Designing a minibinder against a chytrid F5/8 type C domain

How does a small protein hold on to a surface made mostly of loops? The site considered here mixes charged and amide side chains with a few aromatic and aliphatic ones, so a binder has to cover nonpolar surface while replacing the hydrogen bonds that polar groups make with water. The target was an F5/8 type C domain-containing protein from Chytriomycetaceae. Every structure and binding outcome was computed, and nothing was measured.

The target sequence: MASIISSDVKIKVSSTLNKDSKSFGKQYLTDGDLETCWNSDQGTSQWIIAEFPRSVSPSQVVLMFQGGFTSSQVLVFSAPSPLASSSPDWTQLTQLYPEDSNKLQTFDVASSAASAVRSLKFVFTECSDTYGRIVVYKLDVLGAAVE

The 66-residue starting binder: MVEFRYADDFGDRRTYPALVVTDDEEAGLRAIDELAEELDAEMTVLSTLEDENGILDYQIRTRPLN

Folding the sequences together gives this model.
Amino acid sequence: MASIISSDVKIKVSSTLNKDSKSFGKQYLTDGDLETCWNSDQGTSQWIIAEFPRSVSPSQVVLMFQGGFTSSQVLVFSAPSPLASSSPDWTQLTQLYPEDSNKLQTFDVASSAASAVRSLKFVFTECSDTYGRIVVYKLDVLGAAVE
Amino acid sequence: MVEFRYADDFGDRRTYPALVVTDDEEAGLRAIDELAEELDAEMTVLSTLEDENGILDYQIRTRPLN
């Protein structure tokens, strides 16, 4: 099992703190530097979308938050094609229950229903922060490319 | 009143208070300065929010100097 988050995977986020992508942008989710992070803005609807250039079969999700800016529940959705965040066509794959900590956390994804995935959406539904702010140092997905 | 909010579990990283919550702006800013000195760390206020009751929320980035 290896990372399927390559440089040609397109990352989208719900928001970025102060709209300052240079300081807090989505590129810090996948740059391999655990000292850099994506900071969302305040709000009630925080999410990350990963769009793969080919079909994949996800097996695990890896998340590293800043403690205090976590979510105790993350919904994981999949799609066989790129979709807008608000699309009704996302299929719920699983739910994750992260701890409120700075730890690198790994979660198994129920992959029997996710054999040909082109997009994943992560929705942070139970933010620990009163203003709904999310801070993520790392998002990774482990699995395999599907031929 | 000045309150620090942070996670209990630090993992591989040094974790400092990520929030200062206060109803007293002067006390809150002073507490940030005092904590930075205590921890030998650079603390940067990333944002300030205020709720309808006047409670201030300072989102902090902590960077150790050592």

Each variant was built on, and compared with, the best design so far. Mutations always refer to the binder.

The first variant was p.Pro17Phe, in the second strand. Like the rest of the starting binder, which had no reliable pose, the proline had no assignable contacts. Predicted affinity decreased. The pose stayed uncertain, leaving no structural explanation.

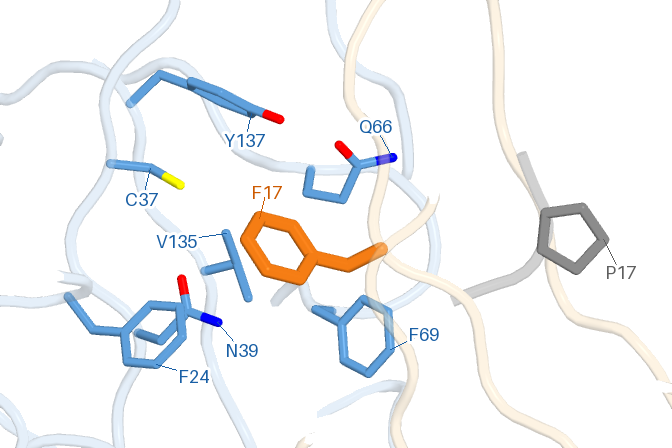
Superposed view of p.Pro17Phe with target Phe24, Gln66, Phe69 and Tyr137, the old side chain gray, the new one orange and target residues blue. In every panel, a dashed line is a polar contact in that particular model; the text goes by what most predictions agree on, which may be fewer bonds.

Next came p.Arg13His+p.Leu19Trp, at a loop position and a second-strand position without known partners. The pair was predicted to diminish binding. Again no dependable pose emerged, and the two effects could not be separated.

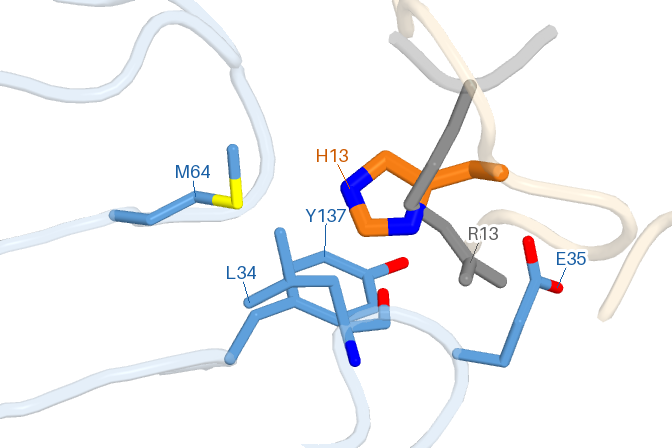
Superposed view of p.Arg13His with target Leu34, Glu35, Met64 and Tyr137.

In the third strand, p.Ser47Gln replaced a serine that likewise had no defined contacts. Predicted affinity decreased, and with the binder still unplaced, the cause was unclear.

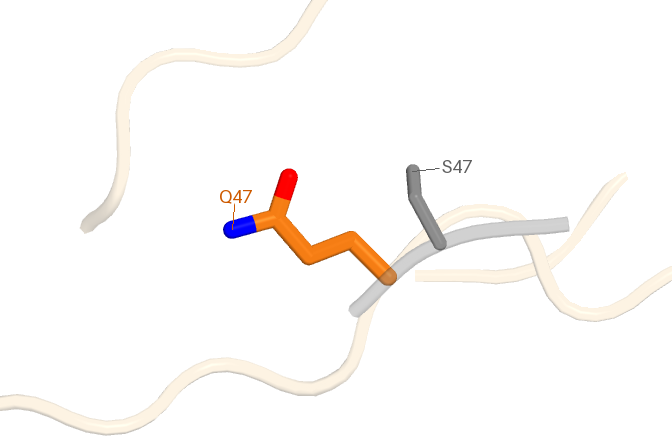
Superposed view of p.Ser47Gln, with no target residue close enough to draw.

The variant p.Pro17Phe+p.Gln59Met changed the second and fourth strands, where neither old residue had an established partner. The modelled interface improved greatly, and this became the best design so far. In a now well-defined pose, Phe17 lay against target Cys37, Asn39, Gln66, Phe69, Val135 and Tyr137, with a backbone hydrogen bond to Gln66, while Met59 also rested on Phe69. Together they plausibly formed a small hydrophobic core. Phenylalanine alone had not sufficed, and methionine was never tried alone.

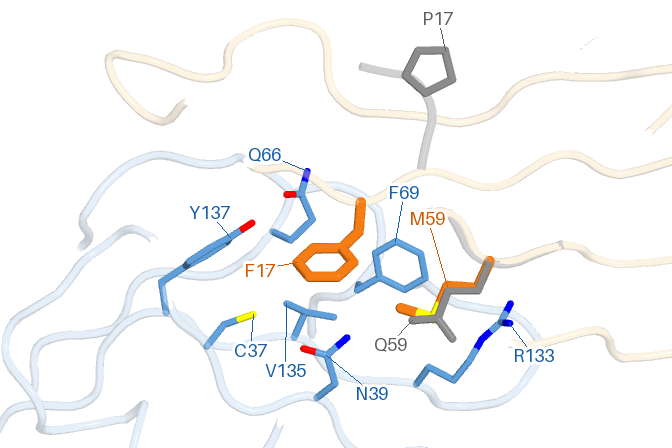
Superposed view of p.Pro17Phe+p.Gln59Met with target Cys37, Gln66, Phe69 and Tyr137.

Then came p.Arg13Lys+p.Tyr16Leu. Arg13 had hydrogen-bonded to target Gln66, Asn102 and Tyr137 and leaned on Leu34 and Met64, while Tyr16 had only grazed Gln66 and Tyr137. Predicted affinity decreased sharply. The pose was no longer reliable, and either mutation, or both, could have been responsible.

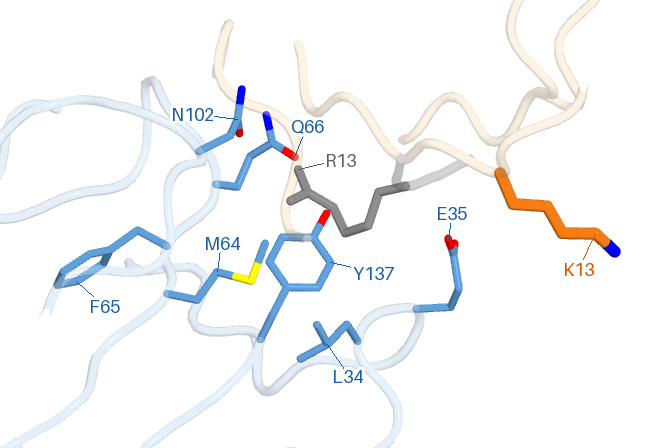
Superposed view of p.Arg13Lys with target Gln66, Asn102 and Tyr137.

With p.Leu46Ser, the change fell on a third-strand leucine that had nestled against target Leu17 and Phe24, its backbone bonding to Asn18. The modelled interface deteriorated severely. No dependable pose remained, probably because a small, polar serine could not cover this nonpolar patch.

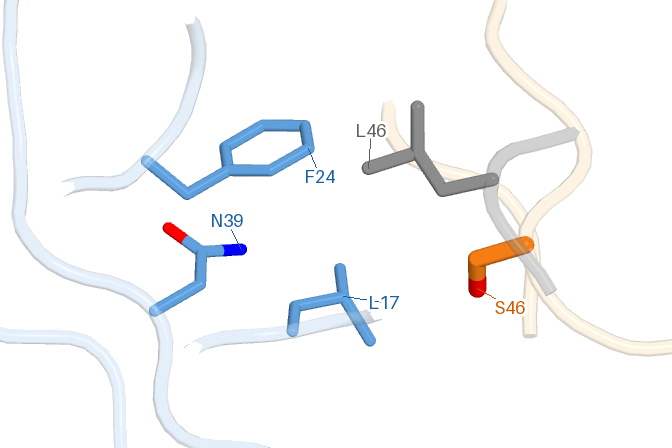
Superposed view of p.Leu46Ser with target Leu17, Phe24 and Asn39.

The mutation p.Asp57Glu lengthened a fourth-strand acid that had formed a salt bridge with target Arg133 and touched Tyr131, close to the like charge of Asp129. It was predicted to diminish binding greatly. Glutamate kept all these neighbours, so the contacts did not explain the loss, though an extra methylene may fit poorly between attracting and repelling charges.

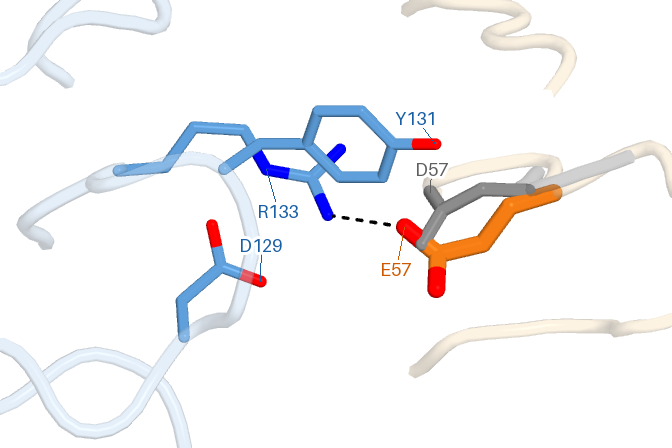
Close-up of p.Asp57Glu with target Asp129, Tyr131 and Arg133.

Back in the loop, p.Arg13Ala removed the side chain that had reached target Gln66, Asn102 and Tyr137. Predicted affinity was essentially unchanged, and arginine stayed. Alanine made no lasting contact, and binder Arg14 and Thr15 lost their hydrogen bonds to target Glu35. Exposed hydrogen bonds may gain little over those with water. Losing arginine's contacts was therefore unlikely to explain p.Arg13Lys+p.Tyr16Leu by itself.

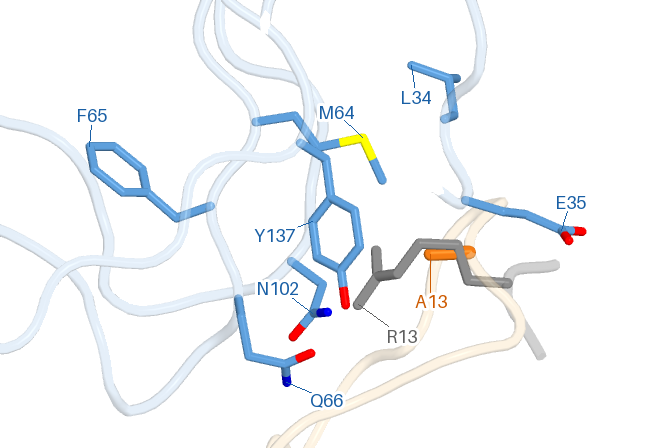
Close-up of p.Arg13Ala with target Glu35, Gln66, Asn102 and Tyr137.

The following variant was p.Ser47Gln, at a serine that now just brushed target Leu17, Asn18 and Arg133. Predicted affinity increased, and the mutation was carried forward. Gln47 lay along Leu17 and hydrogen-bonded to Asp41 and Arg133, while binder Phe17 gained contact with target Phe24. A longer side chain whose amide both donates and accepts seemed to suit this oppositely charged pair. Its earlier setback suggested that it needed an already seated binder.

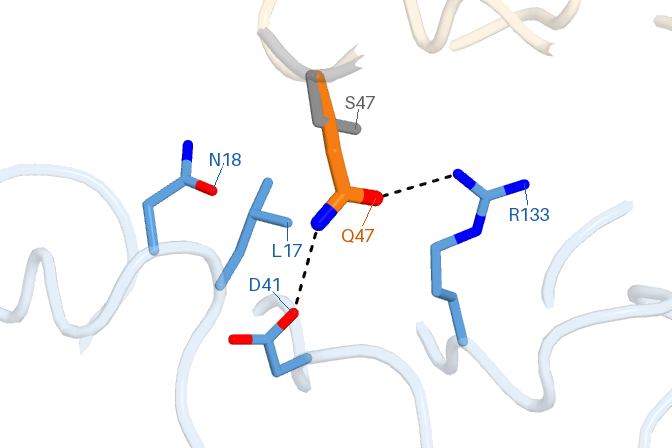
Close-up of p.Ser47Gln with target Leu17, Asp41 and Arg133.

In p.Phe10His, the residue replaced was a loop phenylalanine resting on target Asn102. The modelled interface was about as good as before, and phenylalanine was retained. Histidine scarcely reached Asn102, and binder Arg13 lost its bond to target Gln66, so neither contact appeared decisive.

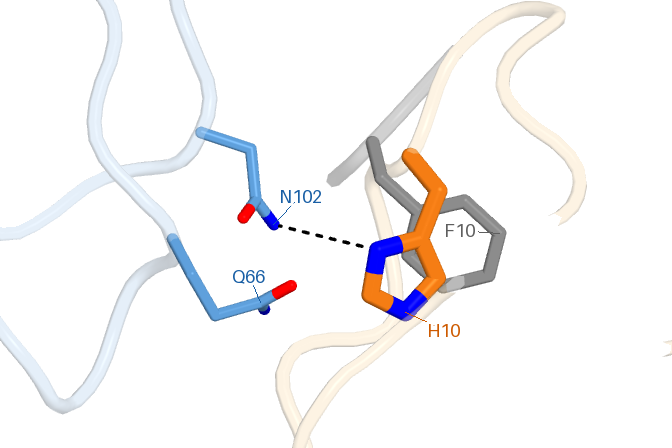
Close-up of p.Phe10His with target Gln66 and Asn102.

Further along the loop, p.Thr15Lys replaced a threonine that had bonded through its backbone to target Glu35 and Tyr137, and through its hydroxyl to Glu35. This was predicted to diminish binding. Lysine only skimmed those residues, and binder Arg13 let go of Gln66 and Asn102 while gaining a bond to the Leu34 backbone. A short hydroxyl-bearing side chain apparently suited this spot better than a long, positive one, despite the nearby acid.

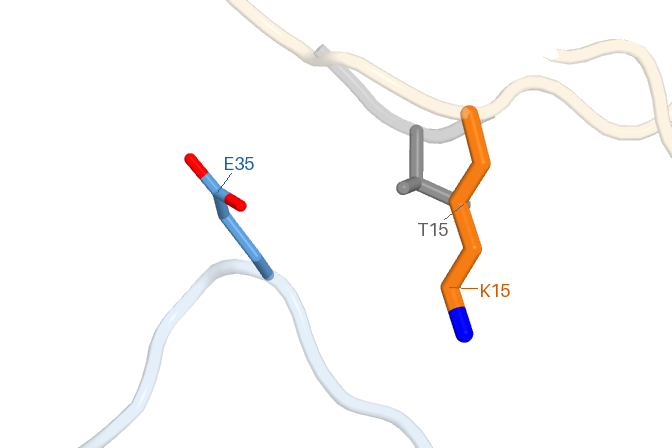
Close-up of p.Thr15Lys with target Glu35.

The pair p.Arg13Leu+p.Arg61Asp altered two arginines, the first bonded to target Gln66, Asn102 and Tyr137, the second, in the fourth strand, in slight contact with Phe24. The modelled interface deteriorated markedly. The pose became uncertain. Since alanine had been tolerated at 13, leucine's branched shape or the charge reversal at 61 might have been the cause, but neither was isolated.

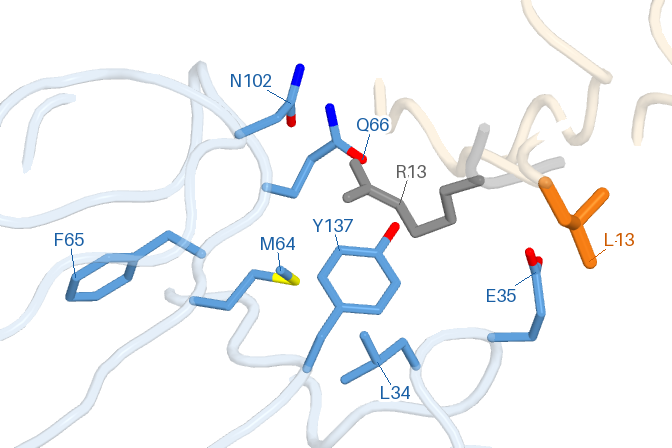
Superposed view of p.Arg13Leu with target Gln66, Asn102 and Tyr137.

With p.Val21Ile, a methyl group was added to a second-strand residue that had no persistent target contact. The change was predicted to boost binding and joined the best design so far. Isoleucine also stayed clear of the target, while binder Asp9 came to rest on target Asn102 and Arg13 eased away from it. Any benefit was presumably indirect, perhaps through the binder's own packing.

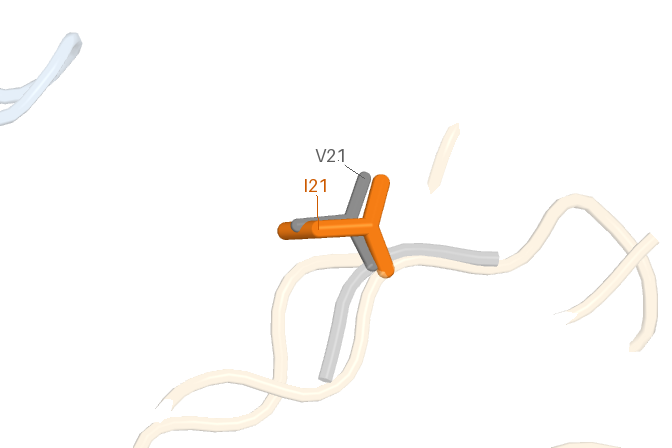
Close-up of p.Val21Ile, with no target residue close enough to draw.

Next was p.Thr15Lys+p.Phe17Val. Thr15 had bonded to target Glu35 and Tyr137, and Phe17 had filled the space bordered by Phe24, Cys37, Asn39, Gln66, Phe69, Val135 and Tyr137. Predicted affinity decreased steeply. Valine reached only Gln66 and Phe69, and lysine kept just the backbone bond to Tyr137. Binder Asp9 lost its hold on target Asn102, although Met59 gained contact with Arg133. Lysine alone had cost less in an earlier design, suggesting that removing the ring added to the damage.

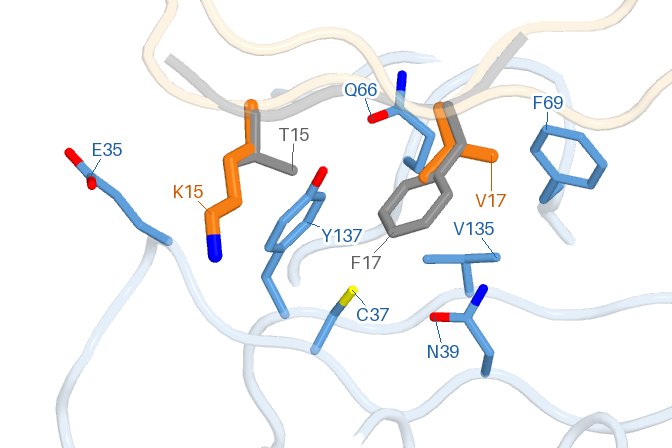
Close-up of p.Thr15Lys+p.Phe17Val with target Glu35, Gln66, Phe69 and Tyr137.

In p.Leu46Tyr+p.Arg61Lys, the leucine had covered target Leu17 and Phe24, and the arginine had grazed Phe24. The combination was predicted to diminish binding substantially. No reliable pose was found. Tyrosine may have been too bulky or polar for the patch, though the lysine could have contributed.

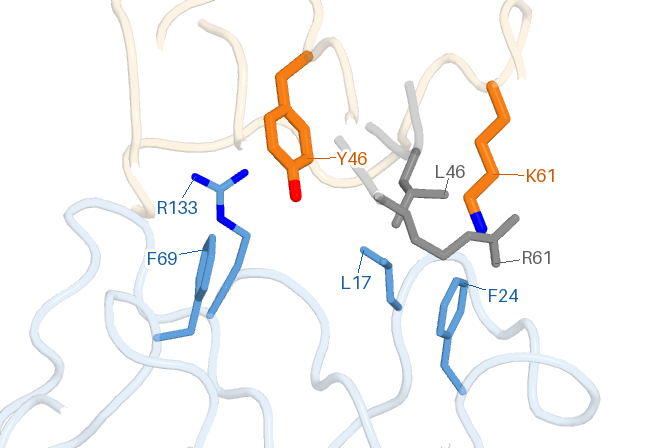
Superposed view of p.Leu46Tyr+p.Arg61Lys with target Leu17, Phe24, Phe69 and Arg133.

The mutation p.Arg63Lys exchanged a fourth-strand residue that had made no lasting contact with the target. The modelled interface deteriorated. Lysine made none either, but binder Asp9 lost its packing on target Asn102 and its bond to that residue's backbone, while Met59 gained contact with target Leu17. These distant shifts offered no clear explanation.

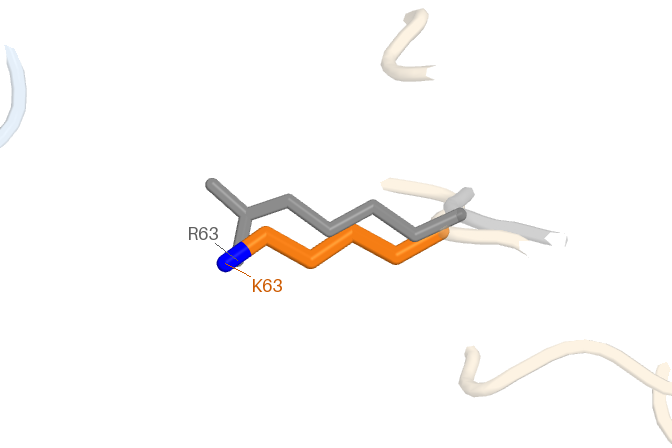
Close-up of p.Arg63Lys, with no target residue close enough to draw.

The best design overall carried p.Pro17Phe+p.Val21Ile+p.Ser47Gln+p.Gln59Met, with a confidently modelled interface and far higher predicted affinity than the start.

Its sequence: MVEFRYADDFGDRRTYFALVITDDEEAGLRAIDELAEELDAEMTVLQTLEDENGILDYMIRTRPLN

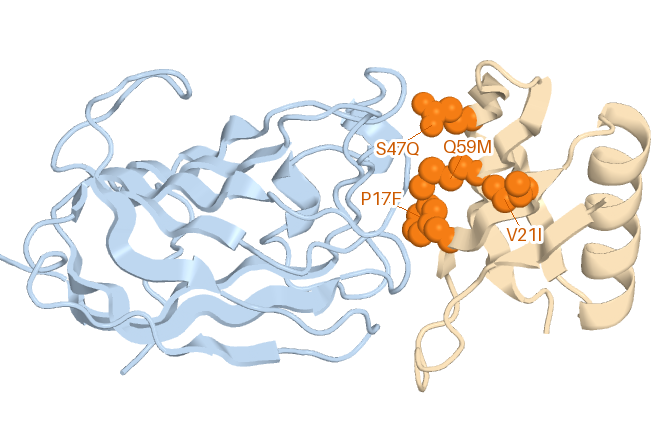
The final complex, with the target pale blue, the binder pale orange and the mutated side chains as orange spheres.

What, then, did this target want? The predictions favored nonpolar anchors: phenylalanine at binder position 17 together with methionine at 59, meeting at target Phe69, and leucine at 46 over target Leu17 and Phe24. Around them they favored polar side chains of suitable length: glutamine at 47 for target Asp41 and Arg133, aspartate at 57 for Arg133, and threonine at 15 for Glu35. Away from the interface, they preferred isoleucine at 21 and arginine at 63, while histidine at 10 and alanine at 13 were each tolerated. They argued against shrinking the anchors, lengthening the acid at 57, or placing lysine at 15 simply because an acid lay opposite.